# Editing an antibody Fv against molybdopterin converting factor subunit 1

The target is molybdopterin converting factor subunit 1 from Marinomonas: MHKLDVVFFASLRESLGKEKVTIELDKVTSIEEIKQAVASLLDNPDPLFEEGIQASIDYNFARDSSKVDPESVKEVAFFPPVTGG

The starting Fv, numbered sequentially along each chain: VH: EVQLQQSGAELVKPGASVKLSCTSSGFTGEESVYQWVKQRPEEGLEWIGRIDVNNLVVKYDPKFQGKATITVDTSSNTAYLQLNSLTSEDTALYYCTRNYVIDGKLFLYWGQGTLVTVSA VL: DIQMTQSPASLSASVGETVTITCRASGNIHRFLSWFQQKQGKSPQLLVYSASKLADGVPSRFSGSGSGTQYSLKINSLQPEDFGTYYCQHSVKTPYTFGGGTKLEIK

Backbone model:
Amino acid sequence: MHKLDVVFFASLRESLGKEKVTIELDKVTSIEEIKQAVASLLDNPDPLFEEGIQASIDYNFARDSSKVDPESVKEVAFFPPVTGG
Amino acid sequence: EVQLQQSGAELVKPGASVKLSCTSSGFTGEESVYQWVKQRPEEGLEWIGRIDVNNLVVKYDPKFQGKATITVDTSSNTAYLQLNSLTSEDTALYYCTRNYVIDGKLFLYWGQGTLVTVSA
Amino acid sequence: DIQMTQSPASLSASVGETVTITCRASGNIHRFLSWFQQKQGKSPQLLVYSASKLADGVPSRFSGSGSGTQYSLKINSLQPEDFGTYYCQHSVKTPYTFGGGTKLEIK
């Protein structure tokens, strides 16, 4: 059983009221599946699903379809969109 | 095997308080949330509130602010619901639930319910 | 707060029939919708979460669908054990309100 940290940054962390959720994964799972799963542990998951929320896998930008291999990945992060300036 | 065992039925007088318990066994997840739900006789379900077992943050339906207090003792895997200033409107069956997530799947369990009867 | 309108309030059907129960939310709930079954005298049990995902051990004759504000629970080929009351509940933000319930009775 592998543990994955799901971390929330910047204003998303503030809106969710939580900095991190640790989940257990034994199989390759998409970012979208991880997002949906962690949302069930939040009291107000709505900000996580706002347009433009971005994700990363071990500090590399990822899309909702990107796969997370629990054997090699330690962290997934979600954060608000980077504005142009 | 995951189970939630709730405390026994309560017969109480108006104006009194009661504290209900919900003890979990068989849980292995790290992140979890307890919830409490009210069901008056022959009526539907009403959500009372939730407590996050990790950071102890509690959220209530505004209708239960001041009526209900939700707490947890993580060392005994027990959640509590305290109801204050009881009236006949509080006569109901009270359920606890607990959830956790493994492999992107939600597991959500219900206790058997505790009947609270407020009798003049 | 988000209100859930569930319909129909009651429904009569025969074993083997297919039925559909609906829930409408007063605001977007982003598929954070669960369905519960409550048999007479028993605790509710989770059937569906995230609008369409079946809980562990739930028969495949149950299916959930929907997005935005409109959601449905479909029960194919009703069995005797399927009669009872069904509730939807959103969990997009607190309070997590329930629908009013649908009582499914044997015809």

All structures and binding outcomes here are predicted, not measured.

## Mutant 1

What does changing VL phenylalanine 32 to tyrosine do?

The mutant is predicted to bind more weakly. Phe32 rests against the target's Ala39, Pro45 and Phe49, and tyrosine loses the Pro45 contact. The added hydroxyl may sit awkwardly on this nonpolar patch. The starting Fv remains the working design.

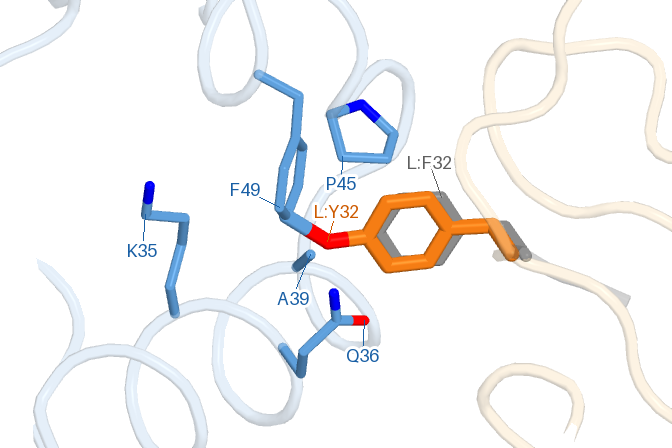
VL phenylalanine 32 (gray) to tyrosine (orange), with target residues including Ala39, Pro45 and Phe49 in blue. Each close-up shows one of several predicted models, with close polar atoms joined by dashes; a bond that most other predictions lack is treated as absent in the text.

## Mutant 2

How does VL valine 92 to phenylalanine fare?

It is predicted to bind more weakly. Valine lies against target Asp46, whereas the mutant cannot be placed reliably. The ring may be too bulky, and valine stays.

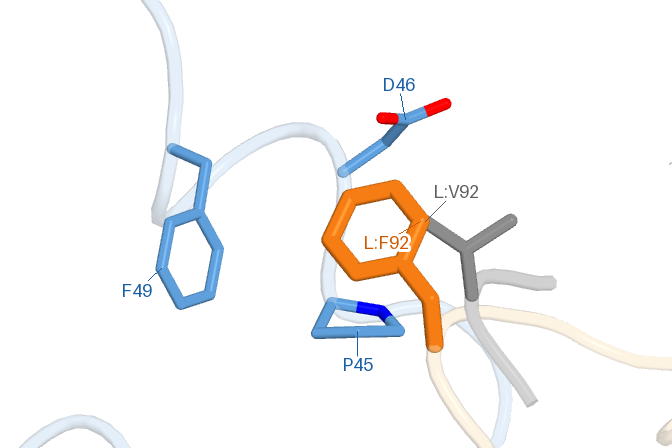
VL valine 92 to phenylalanine, with target Pro45, Asp46 and Phe49.

## Mutant 3

What follows from VH isoleucine 102 to alanine, in CDR-H3?

The Fv is predicted to bind far more weakly. Ile102 touches target Met1, and with alanine no dependable binding arrangement emerges. The larger side chain may also support the loop's shape. The edit is dropped.

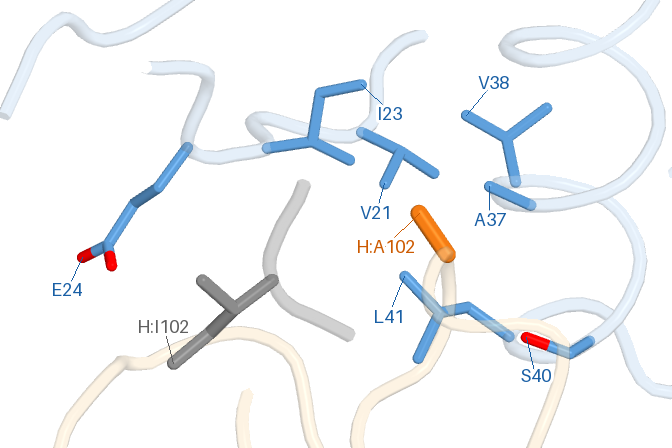
VH isoleucine 102 to alanine, overlaid on the earlier pose, with target Ile23, Ala37 and Leu41.

## Mutant 4

Does VL lysine 93 to serine make a difference?

Predicted binding is about the same. Lysine leans on target Asn44, while serine only grazes Asp43 and Asn44. Elsewhere, VL Lys53 meets target Gln36. The original contact seems dispensable, but the working design is unchanged.

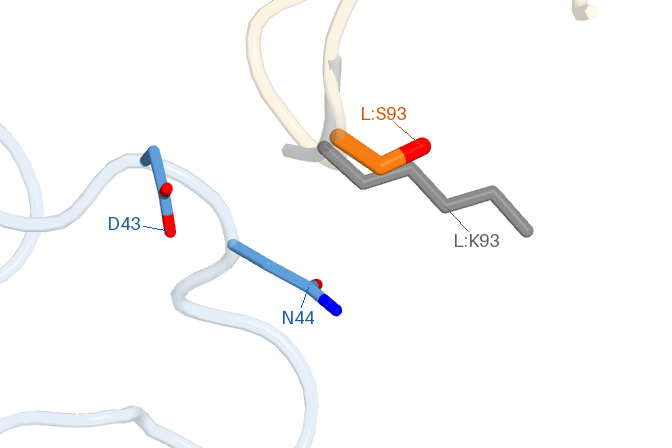
VL lysine 93 to serine, with target Asp43 and Asn44.

## Mutant 5

What is the effect of VH aspartate 52 to asparagine?

This mutant is predicted to bind far more weakly. Asp52, in CDR-H2, forms a salt bridge with target Lys18, and the mutant's placement is uncertain. Asparagine is similar in size but neutral, which suggests that the charge matters. Aspartate stays.

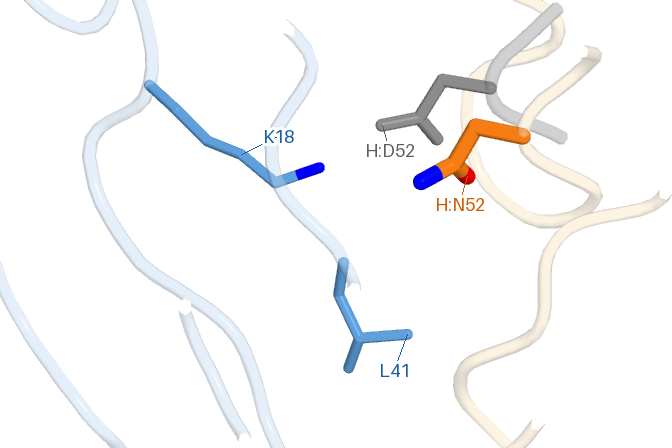
VH aspartate 52 to asparagine, with target Lys18 and Leu41.

## Mutant 6

What happens when CDR-L2 takes VL serine 50 to arginine?

The Fv is predicted to bind more tightly. Serine hardly reaches target Gln36, whereas arginine hydrogen-bonds to it and lies against both Gln36 and Phe49. Its length and hydrogen-bond donors probably help span the gap. VH Asp103 also gains contact with target Leu25. This becomes the working design.

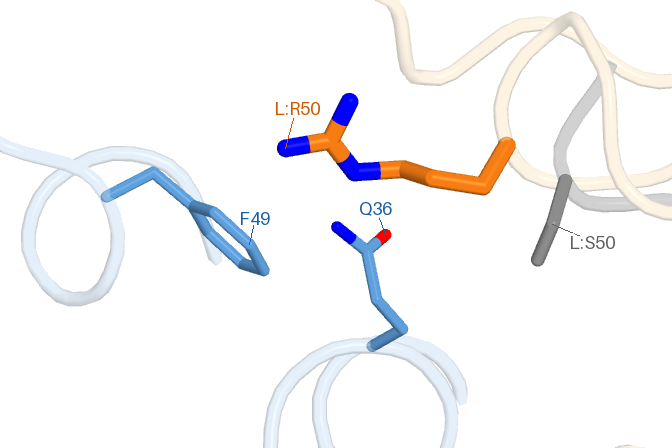
VL serine 50 to arginine, with target Gln36 and Phe49.

## Mutant 7

How does VL arginine 50 to glutamate compare?

It is predicted to bind far more weakly. Arginine's contacts with target Gln36 and Phe49 give way to an uncertain pose. Glutamate is shorter, and its negative charge may be unwelcome near target Glu33. Arginine is retained.

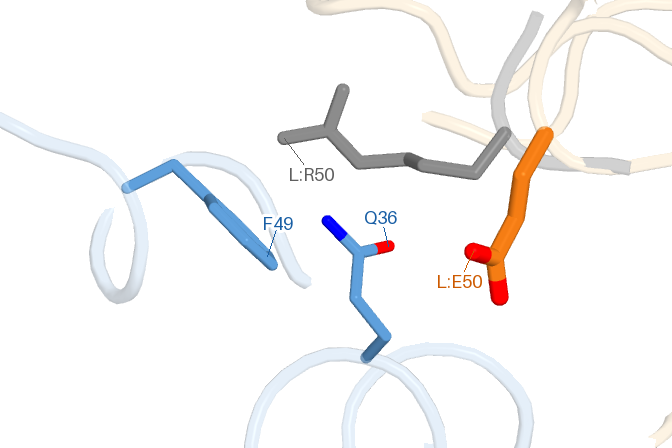
VL arginine 50 to glutamate, with target Gln36 and Phe49.

## Mutant 8

What comes of VH valine 101 to tyrosine?

The mutant is predicted to bind far more weakly. Valine nestles among the target's hydrophobic Ile23, Ala37 and Leu41. Tyrosine yields no trustworthy complex, plausibly because its ring cannot fit there, and is discarded.

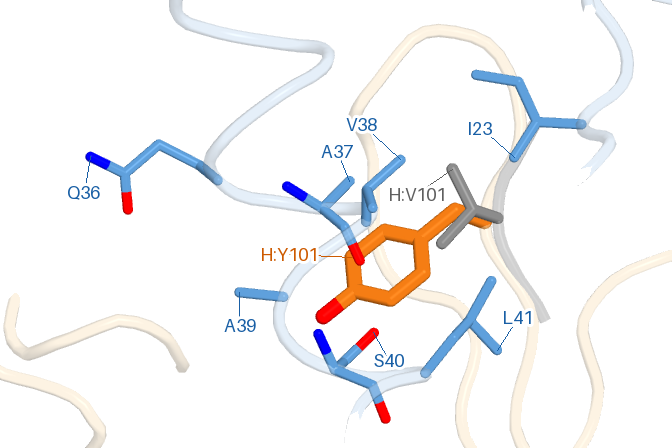
VH valine 101 to tyrosine, overlaid on the earlier pose, with target Ile23, Ala37 and Leu41.

## Mutant 9

Where does VH asparagine 99 to leucine lead?

The Fv is predicted to bind more tightly. Asparagine hydrogen-bonds to the backbone of target Ser40, while leucine only brushes Ser40 and Leu41. These contacts do not explain the gain, though a nonpolar side chain may be easier to bury here. Leu99 joins the working design.

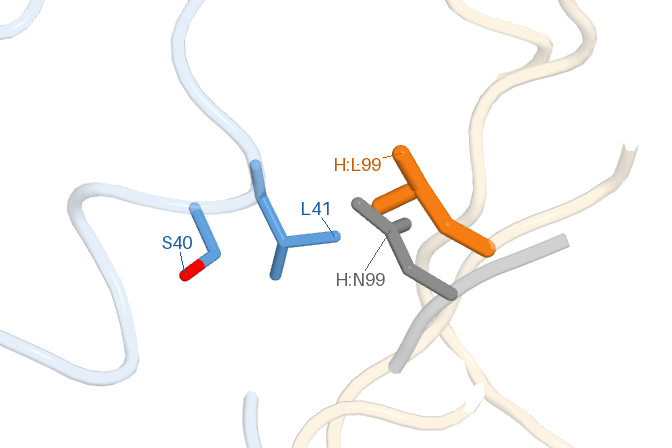
VH asparagine 99 to leucine, with target Ser40 and Leu41.

## Mutant 10

What does VH glycine 104 to leucine do in CDR-H3?

This mutant is predicted to bind far more tightly. Glycine scarcely meets target Leu25 and Ala37, but leucine settles against Thr29, Ile34 and Ala37, probably filling unused hydrophobic space.

VL Lys53 also gains a salt bridge to target Glu33. Within the loop, VH Asp103 shifts its packing from target Asp26 to Met1, while VH Val101 and Ile102 let go of target Ala37 and Met1, respectively. The edit is carried forward.

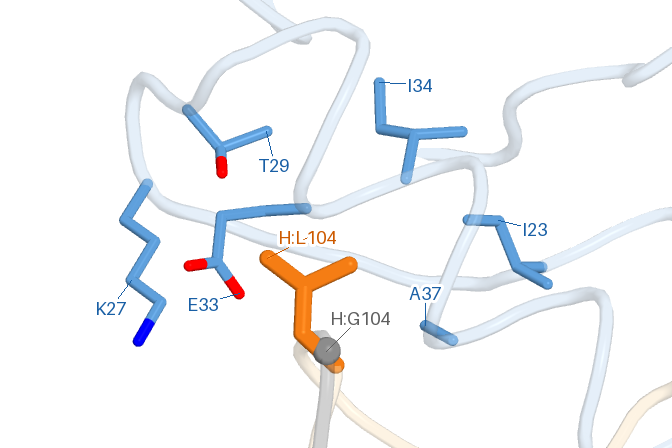
VH glycine 104 to leucine, with target Thr29, Glu33, Ile34 and Ala37.

## Mutant 11

How does the Fv respond to VH threonine 28 to histidine?

It is predicted to bind about as tightly as before. Threonine skims target Glu24 and histidine finds no lasting partner, so the position looks peripheral. VH Leu104 picks up target Leu25, but the edit is not kept.

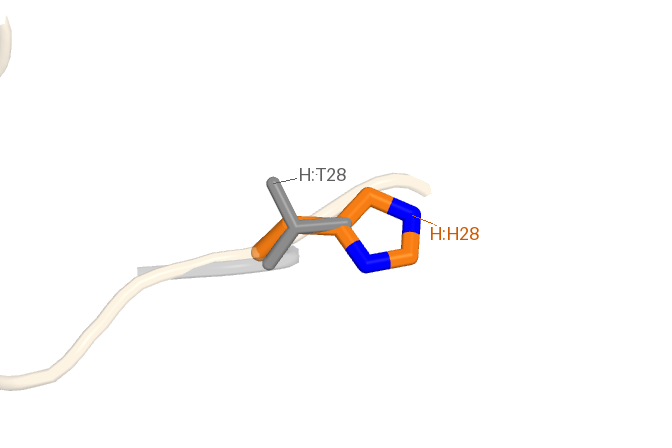
VH threonine 28 to histidine, with no target residue near enough to show.

## Mutant 12

What results from VL phenylalanine 32 to tryptophan?

Predicted binding hardly changes. Tryptophan keeps target Ala39, Pro45 and Phe49 and adds a hydrogen bond to Asp46. However, VL Val92 and Lys93 lose their packing, and VL Arg50 trades packing for a hydrogen bond at target Gln36. Gains and losses may cancel. Phenylalanine stays.

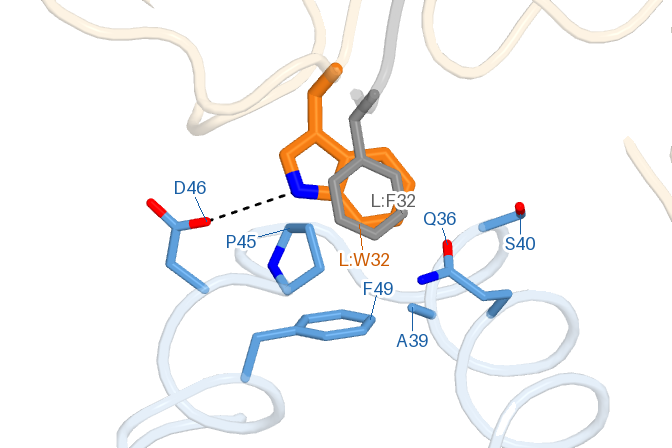
VL phenylalanine 32 to tryptophan, with target Ala39, Pro45, Asp46 and Phe49.

## Mutant 13

What happens with VL tyrosine 96 to proline?

Binding is predicted to stay about level. Tyrosine hydrogen-bonds to the backbone of target Leu42 and Asp43, while proline makes no persistent contact, and VL Lys93 loses target Asn44. A new hydrogen bond from VL Thr94 to target Asp43 may compensate, along with VH Leu99 meeting target Leu41. Tyrosine is retained.

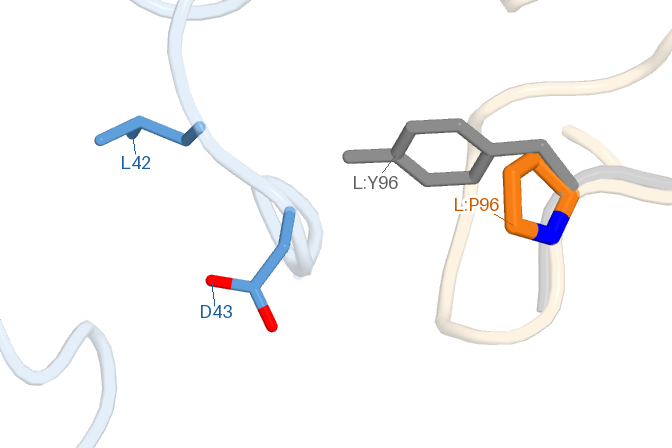
VL tyrosine 96 to proline, with target Leu42 and Asp43.

## Mutant 14

How does VH leucine 99 to threonine turn out?

The mutant is predicted to bind far more weakly. Leucine's light touch on target Ser40 and Leu41 disappears, and the Fv shifts. VH Glu30 loses target Thr22 and its salt bridge to Lys3, although VL His30 reaches target Phe49 and VL Lys93 pairs with target Asp46. Unlike asparagine and leucine, threonine branches next to the backbone, which may distort CDR-H3. Leucine stays.

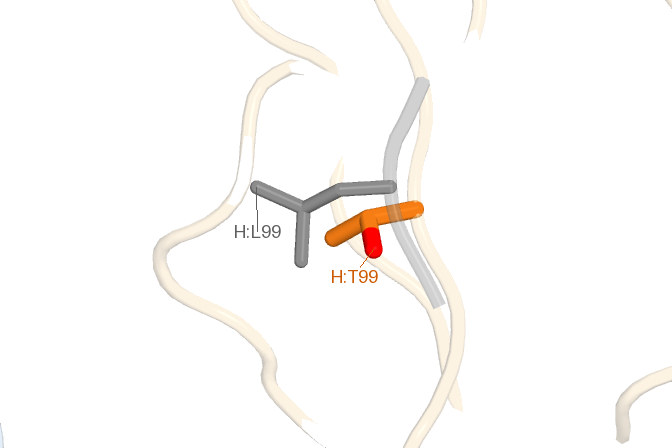
VH leucine 99 to threonine, with the earlier binder overlaid on the new pose and no target residue near enough to show.

## Mutant 15

Does VL histidine 30 to tyrosine alter binding?

The two versions are predicted to bind similarly. Histidine's hydrogen bond to target Asp46 becomes a packing contact, and VL Thr94 gains a backbone hydrogen bond with target Asn44. Either ring appears acceptable, and histidine remains.

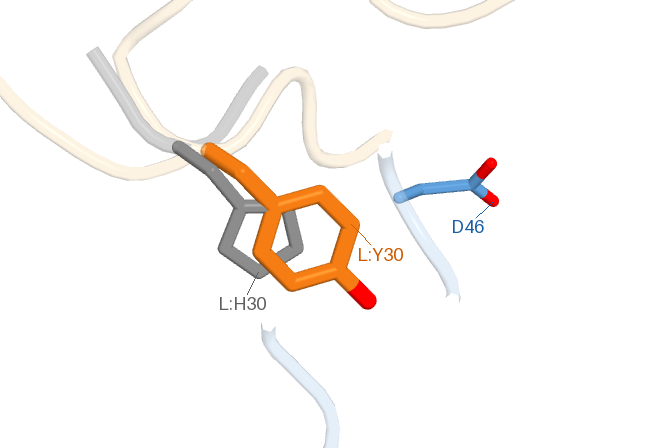
VL histidine 30 to tyrosine, with target Asp46.

## Mutant 16

What is the effect of VL threonine 94 to valine?

Predicted binding is essentially unchanged. Threonine sits against target Asp43, which valine only grazes. VH Leu104 adds contacts with target Leu25 and Glu33, while VL Lys53 loses its salt bridge. The hydroxyl seems unnecessary, but the edit is not adopted.

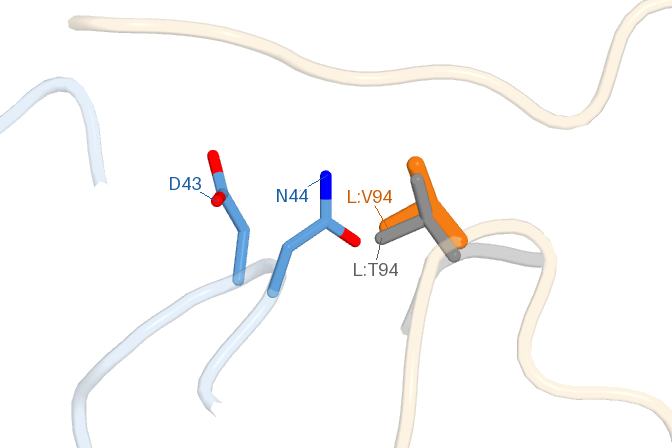
VL threonine 94 to valine, with target Asp43 and Asn44.

## Mutant 17

What follows from VH leucine 106 to tyrosine?

The Fv is predicted to bind more weakly. Tyrosine makes fuller contact with target Ser40 than leucine does, and VH Leu99 and Leu104 gain target Leu41 and Leu25, respectively. Yet VH Leu104 loses target Ile34, and VL His30 and Val92 both lose target Asp46. The ring may nudge more useful contacts apart. Leucine is kept.

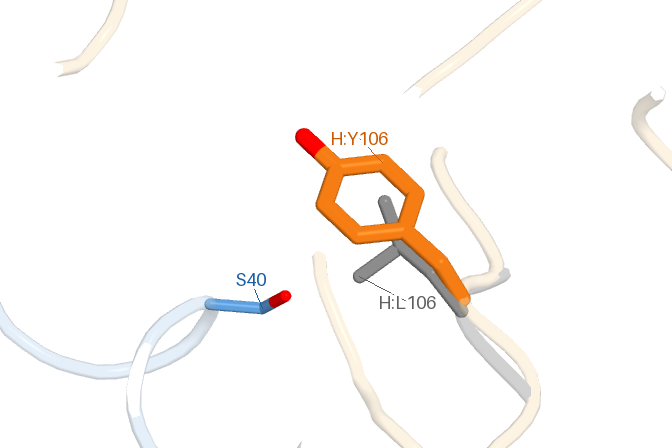
VH leucine 106 to tyrosine, with target Ser40.

## Mutant 18

How does VH serine 32 to leucine fare?

It is predicted to bind far more weakly. Serine just reaches target Leu41, and leucine holds no stable contact. Although VH Leu104 gains target Leu25, VH Glu30 and Glu31 lose packing against target Glu24 and Thr22, respectively, and the VL Lys53 salt bridge breaks. The extra bulk may displace CDR-H1. Serine stays.

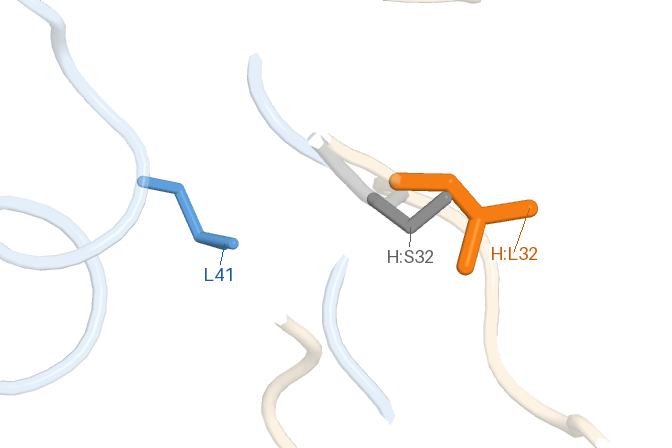
VH serine 32 to leucine, with target Leu41.

## What this target wants

The best design combines VL serine 50 to arginine, VH asparagine 99 to leucine and VH glycine 104 to leucine. It is predicted to bind far more tightly than the starting Fv, with a confidently modelled interface.

Its sequence: VH: EVQLQQSGAELVKPGASVKLSCTSSGFTGEESVYQWVKQRPEEGLEWIGRIDVNNLVVKYDPKFQGKATITVDTSSNTAYLQLNSLTSEDTALYYCTRLYVIDLKLFLYWGQGTLVTVSA VL: DIQMTQSPASLSASVGETVTITCRASGNIHRFLSWFQQKQGKSPQLLVYRASKLADGVPSRFSGSGSGTQYSLKINSLQPEDFGTYYCQHSVKTPYTFGGGTKLEIK

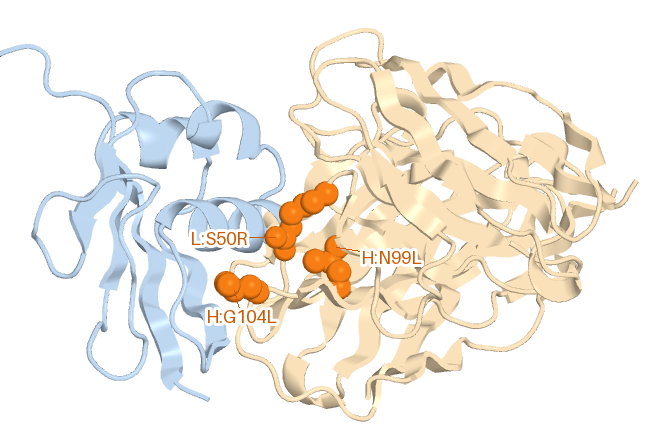
The final complex, with the target pale blue, the binder pale orange and the changed side chains as orange spheres.

The predictions favor aliphatic side chains in CDR-H3: VH Leu104 against target Thr29, Ile34 and Ala37, a compact VH Val101 against target Leu41, and VH Leu99 and Ile102 despite their sparse contacts. In VL, they favor a long, positive Arg50 beside target Gln36, and phenylalanine or tryptophan at position 32 over target Ala39, Pro45 and Phe49.

Around these, they favor complementary charges, most clearly VH Asp52 opposite target Lys18. VH Glu30, Glu31 and Lys59 also pair with target Lys3, Lys18 and Asp43, respectively, though no edit tests them directly. VH 28 and VL 30, 93, 94 and 96 tolerate the substitutions tried.

The predictions disfavor extra bulk at VH 32, 101 and 106 or VL 92, as well as asparagine at VH 52, threonine at VH 99, alanine at VH 102, tyrosine at VL 32 and glutamate at VL 50.